A nanobody against a bacterial MmcQ-like protein, one change at a time

The most distinctive residue of this site is a phenylalanine that follows a proline in one of the target's loops, offering a greasy patch on a surface that also carries several lysines. The target is a bacterial MmcQ-like protein, possibly a single domain of it, and the binder is a nanobody (VHH) of 113 residues. All structures and binding effects described here are computed, and none has been observed in an experiment.

Target sequence: MDMKYAREYLLAKPEAKEDFPFGPDVIVFKVKSKMFALLSSPGGKNTDKRPQMNLKCDPLEATQLRDVFDDVVAGYHMNKKHWNTLYLSDSQYGCDIPQGEVERQIDNSYGLVLRGMTKAERRSLEIVYSSEQLYCGDAKK

Starting nanobody: DVQLVESGGGLVQPGGSLRLSCAASESISSFDLMAWYRQGPGEQRELVAVIHDEFPPKYADSVKGRFTISRDNAKNMVYLLMSNLRPEDTAVYYCNRDTNAPWGQGTQVTVSS

Numbering runs sequentially along each chain, without an antibody scheme. In the starting model, that phenylalanine, target F22, lies against binder L47 in the framework and V50 in CDR2. CDR1 meets target P21 and the stretch from S33 to M35, CDR2 reaches target M35, K56 and M78, and CDR3 hydrogen bonds to target E18, D19 and K30. Each round makes one change to the best design so far, called the working design, and is judged against it.

Round 1. The change is P56T in CDR2, where the proline only grazes target H77. The modelled interface improves, and T56 enters the working design. The threonine rests against H77, and the two backbones form a hydrogen bond. Proline has no amide hydrogen and restricts the chain, so replacing it probably lets the loop pair with the target's main chain. CDR1 also shifts: binder F31 leaves target S33 for K34 and G116 and makes a backbone hydrogen bond with M35, while binder D32 loses its bond to M35 and D98 eases away from target D19.

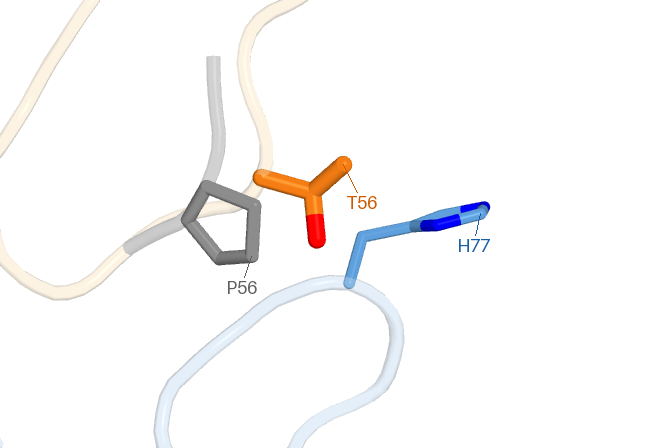
P56T beside target H77, with the old side chain in gray, the new one in orange and target residues in blue, as in all the close-ups. Dashes in these pictures mark polar contacts in a single prediction; the discussion ignores those that don't recur across predictions.

Round 2. L33A shortens a CDR1 leucine that lies against target P21, F22 and M35. This is predicted to be deleterious, so the leucine stays. The variant cannot be placed on the target with confidence, which leaves no new contacts to read. A methyl group is probably too small to bridge those nonpolar side chains.

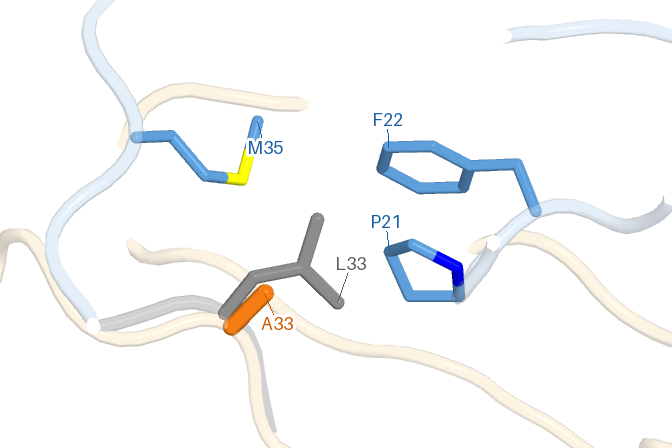
L33A with target P21, F22 and M35.

Round 3. Next door in CDR1, D32 hydrogen bonds to target S33 and lies along K34, forming a salt bridge with it. With D32W, the modelled interaction gets much weaker, and the change is dropped. No reliable binding mode emerges. Tryptophan removes the negative charge and adds a large ring at a polar spot, and this round cannot separate the two effects.

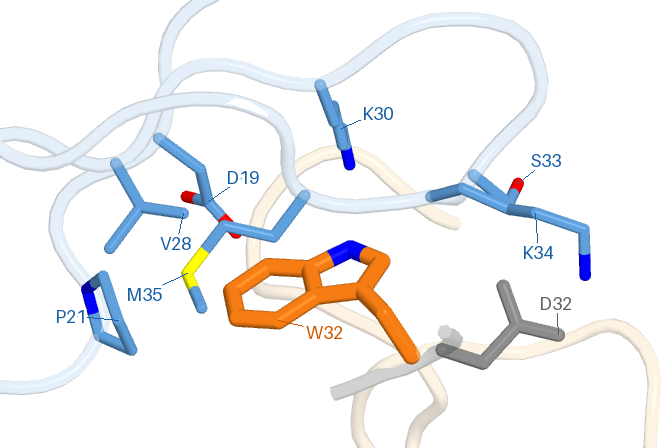
D32W among target D19, P21, V28, K30, S33, K34 and M35.

Round 4. F55N replaces a CDR2 phenylalanine that touches target M35, L38, M78 and W83. It is expected to reduce affinity sharply, and the working design keeps F55. The position of the variant on the target is uncertain. Those neighbors are all hydrophobic, so a short polar amide would likely cover them poorly and find few partners for its own hydrogen bonds.

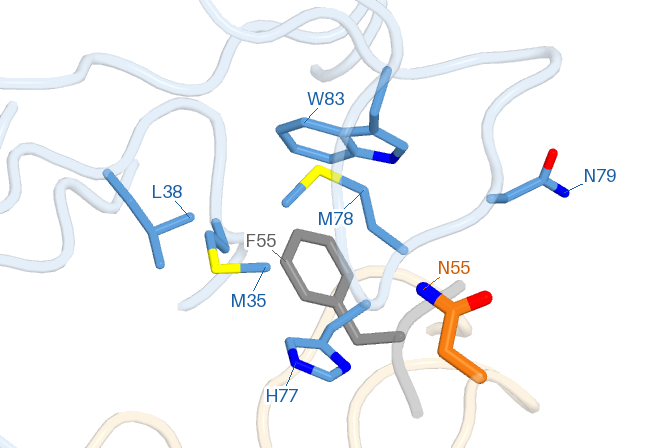
F55N laid onto the earlier design's pose, with target M35, L38, H77, M78, N79 and W83.

Round 5. In CDR3, D98 sits close to target D19, putting two negative charges together, and the change is D98W. The modelled interface deteriorates, so the aspartate is retained. There is no trustworthy pose for the variant. Removing a repulsion should help on paper, and the contacts do not explain why it fails to here.

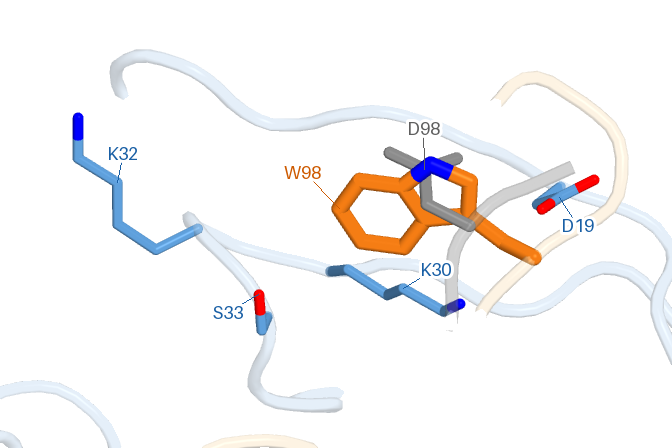
D98W near target D19, K30, K32 and S33.

Round 6. R97W alters the preceding CDR3 residue. The arginine makes a backbone hydrogen bond to target K30 and both touches and hydrogen bonds to S33, though its positive charge is near K34. The modelled interaction gets weaker, and R97 remains. Tryptophan preserves the bond to K30 but loses the S33 contacts, and binder L33 slips off target M35. The arginine's hold on S33 seems to be worth more than relief from the nearby like charge.

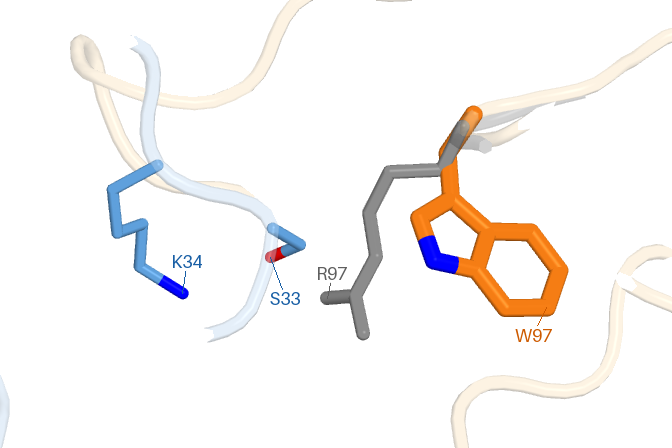
R97W alongside target S33 and K34.

Round 7. D98H puts a smaller, more polar ring in place of the aspartate next to target D19. The change is predicted to be strongly deleterious and is discarded. Again the complex cannot be modelled with confidence. Histidine could in principle hydrogen bond to D19, but nothing suggests that it does. Since it fares even worse than tryptophan, bulk alone is an unlikely explanation.

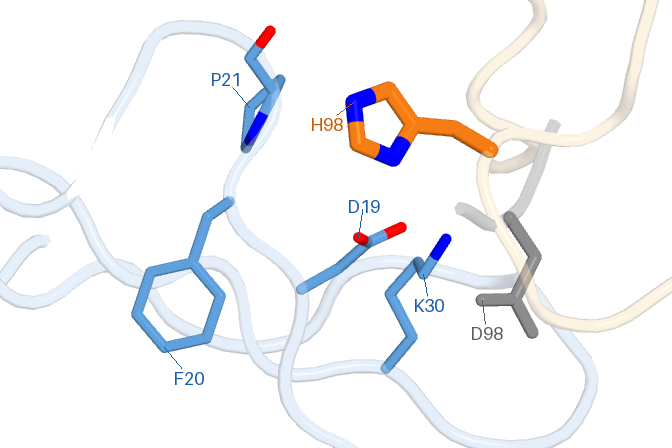
D98H with target D19, F20, P21 and K30.

Round 8. R97N trades the arginine that contacts target K30 and S33 for a short, neutral amide. The modelled interface deteriorates badly, leaving the working design as it is. No dependable pose is found. Asparagine can form hydrogen bonds but may lack the reach to make them here. Both replacements at this position remove the positive charge near target K34, and neither gains by it overall.

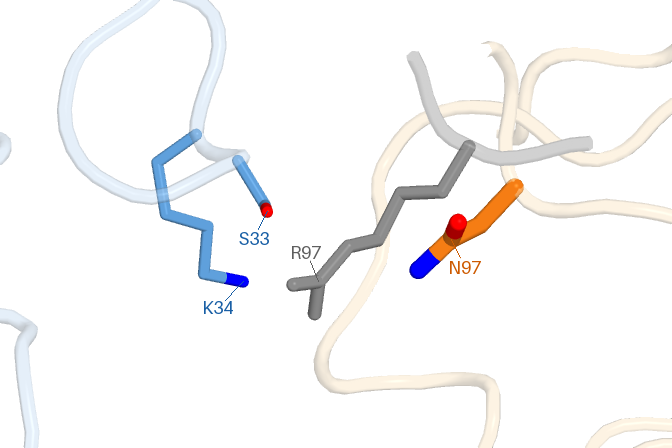
R97N next to target S33 and K34.

Round 9. T99 in CDR3 rests on target D19 and hydrogen bonds to it through both backbone and side chain. T99P is expected to reduce affinity greatly and is not kept. The variant has no well-defined placement. Proline lacks both the hydroxyl and the backbone amide hydrogen, the natural donors to an aspartate, and it may also bend the loop. This mirrors round 1, where taking a proline out brought a backbone hydrogen bond.

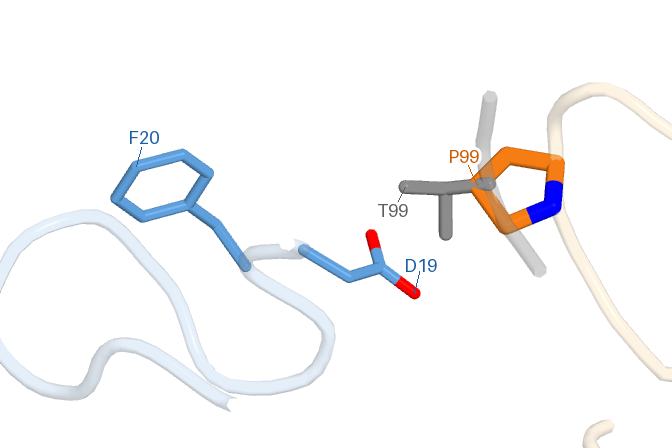
T99P beside target D19 and F20.

Round 10. D32S puts a small polar residue in place of the CDR1 aspartate that hydrogen bonds to target S33 and pairs with K34. A large loss of affinity is predicted, so D32 stays. The model gives no convincing arrangement of the two proteins. Serine adds no bulk and can still hydrogen bond, so this result and round 3 together point to a need for the carboxylate itself.

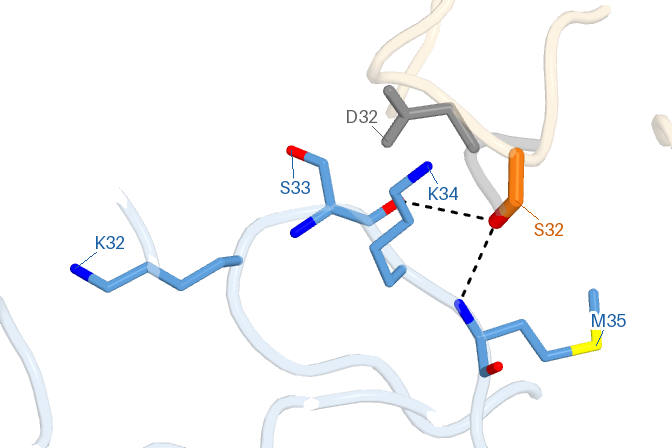
D32S with target K32, S33, K34 and M35.

Round 11. F55M exchanges the CDR2 ring that contacts target M35, L38, M78 and W83 for a flexible thioether chain. The modelled interaction gets much stronger, and M55 joins T56 in the working design. Methionine keeps the contact with M78 and reaches target F22, while giving up M35, L38 and W83. Binder L33 also loses touch with M35. The gain therefore does not come from touching more residues. More likely, a pliable hydrophobic chain fits between F22 and M78 better than a rigid ring, while supplying the nonpolar surface that asparagine lacked.

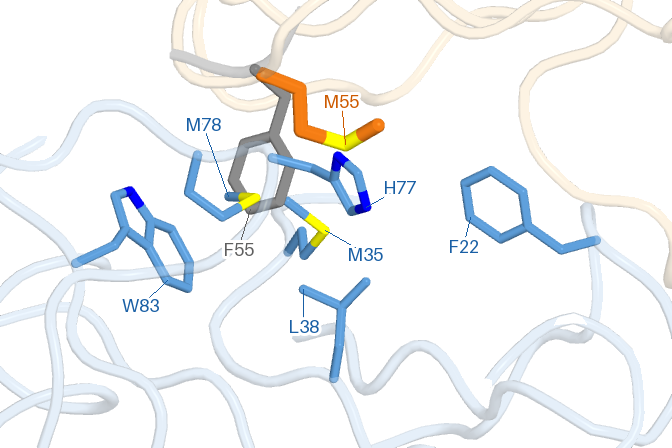
F55M among target F22, M35, L38, H77, M78 and W83.

Round 12. F31 in CDR1 lies against target K34 and G116, and its backbone hydrogen bonds with that of M35. F31Y is predicted to be neutral, and the working design keeps the phenylalanine. Tyrosine makes the same contacts. Its hydroxyl appears to find no partner and cause no clash, suggesting that the ring and the backbone do the work.

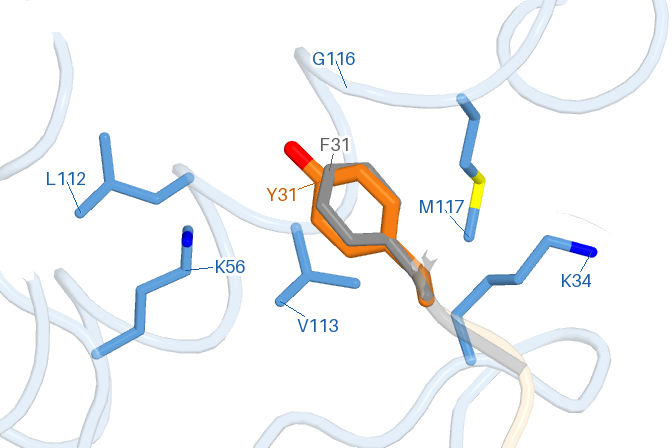
F31Y with target K34, K56, L112, V113, G116 and M117.

Round 13. L33Y enlarges the CDR1 leucine, which now touches target P21 and F22. The modelled interface deteriorates, and the change is left behind. The new contacts look attractive: tyrosine hydrogen bonds to target D19 and K30 and lies against P21, V28 and K30. Binder L47 also meets P21, and binder D98 forms a salt bridge with K30. However, position 33 no longer touches F22, and framework residue Y37 loses its hydrogen bond to the backbone of target P21. The larger ring probably disturbs the seating of that target loop. With round 2, this suggests that leucine is about the size the space accommodates.

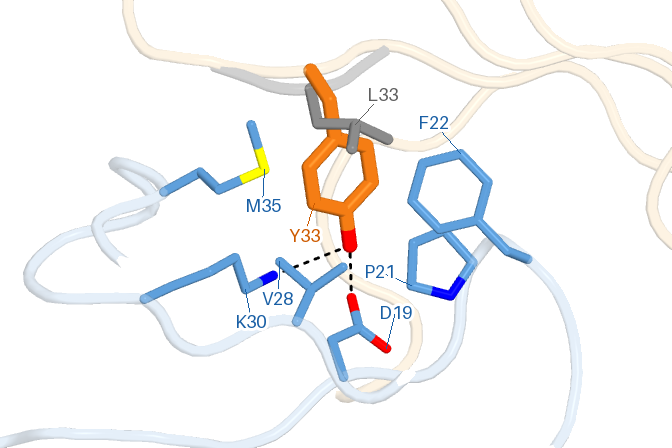
L33Y surrounded by target D19, P21, F22, V28, K30 and M35.

Round 14. D98Y places a phenol at the CDR3 position whose aspartate lies near target D19. The modelled interaction becomes far weaker, so D98 is kept. As with the other rings here, no credible pose results. The aspartate may help shape CDR3 or suit the lysine-rich surroundings, but its contacts do not settle the matter. All the replacements tried are aromatic, so they say little about small ones.

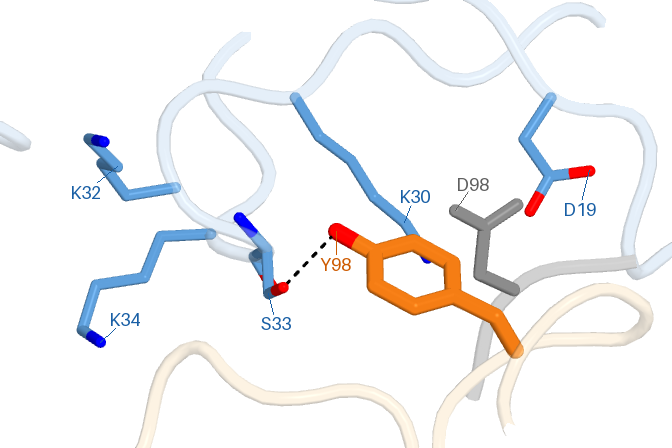
D98Y near target D19, K30, K32, S33 and K34.

Round 15. E54D removes one methylene from a CDR2 glutamate. E54 forms a salt bridge with target K56, a hydrogen bond to W83 and a backbone hydrogen bond with N79, and it also rests against N79 and W83. The prediction is a steep drop in affinity, and the glutamate stays. The variant's placement is unreliable. Because the charge is unchanged, reach is the likely issue: aspartate may be unable to meet K56 and W83 while the backbone stays paired with N79.

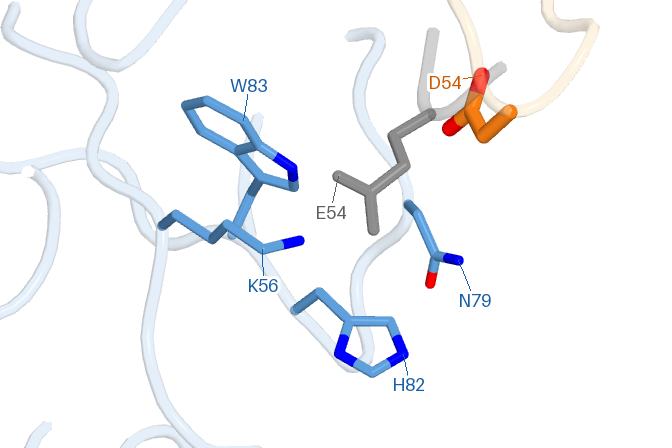
E54D laid onto the earlier design's pose, with target K56, N79, H82 and W83.

Round 16. D32L swaps the CDR1 aspartate, which in the current model hydrogen bonds to target S33, for a nonpolar residue of similar shape. The modelled interface deteriorates severely, and the change is rejected. A confident complex is again lacking. Leucine can neither accept that hydrogen bond nor complement target K34. With large, small and similarly shaped replacements all faring badly, the acidic group is the most plausible requirement.

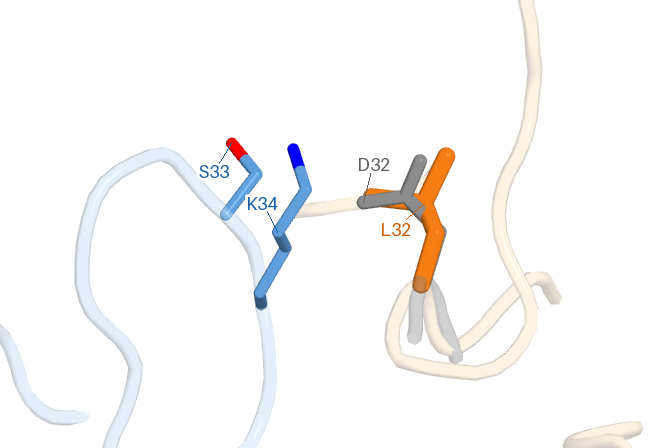
D32L beside target S33 and K34.

Round 17. K58 in CDR2 lies against target F22, and the change is K58V. It is predicted to be beneficial and is carried forward. Valine touches the same F22, so the contacts alone do not explain the gain. A compact hydrophobic side chain may cover the ring with less loss of flexibility than lysine, and without bringing a charge to a nonpolar patch.

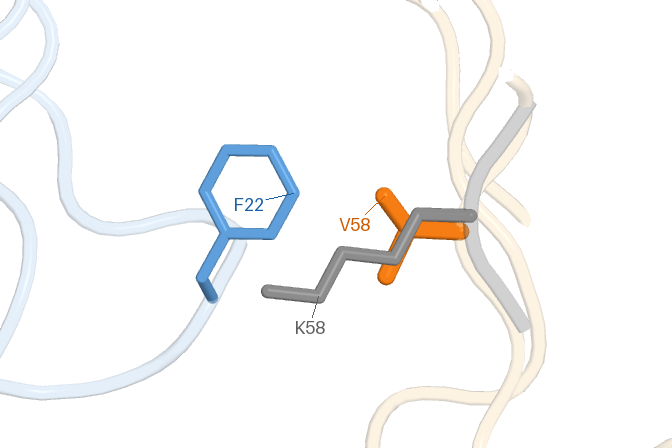
K58V against target F22.

The best design overall carries F55M/P56T/K58V, all in CDR2. Its modelled interaction is far stronger than that of the starting nanobody, and its interface is predicted with confidence.

Final nanobody: DVQLVESGGGLVQPGGSLRLSCAASESISSFDLMAWYRQGPGEQRELVAVIHDEMTPVYADSVKGRFTISRDNAKNMVYLLMSNLRPEDTAVYYCNRDTNAPWGQGTQVTVSS

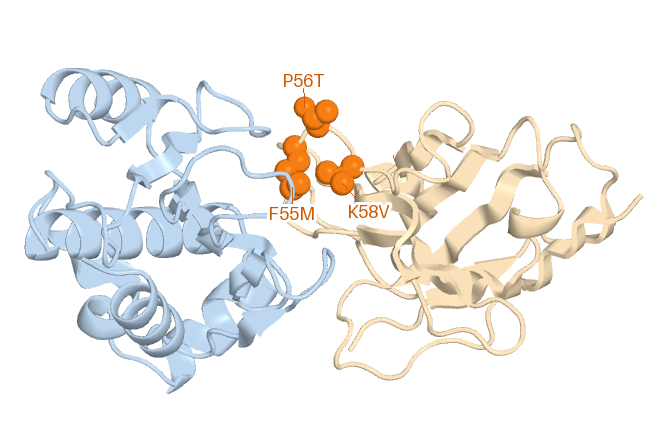
The whole final complex, with the target in pale blue, the binder in pale orange and the side chains that differ from the start as orange spheres.

What the predictions favor is, first, a close hydrophobic fit around target P21 and F22. Binder L33, L47, V50, M55 and V58 gather around F22, and binder Y37 hydrogen bonds to the backbone of P21. Among the residues tried, the preferences are leucine at 33, flexible methionine at 55, where it also reaches target M78, and compact valine at 58. Binder position 31 accepts either phenylalanine or tyrosine against target K34 and G116.

Around that core, the models favor polar groups with the appropriate reach: binder D32 for target S33 and K34, the full length of E54 for target K56 and W83, R97 for target S33, and T99 for target D19. Backbone hydrogen bonds run from binder 31, 54, 56, 97 and 99 to target M35, N79, H77, K30 and D19, respectively.

The predictions argue against proline at binder 56 or 99, a short polar residue at 55, alanine or tyrosine at 33, and loss of the acid at 32 or its shortening at 54. They also caution against replacing R97, or putting a ring at 98, merely to remove a nearby like charge. On this target, extra contacts do not guarantee a better modelled interface, and the changes that help are modest ones in CDR2 that leave the polar anchors in place.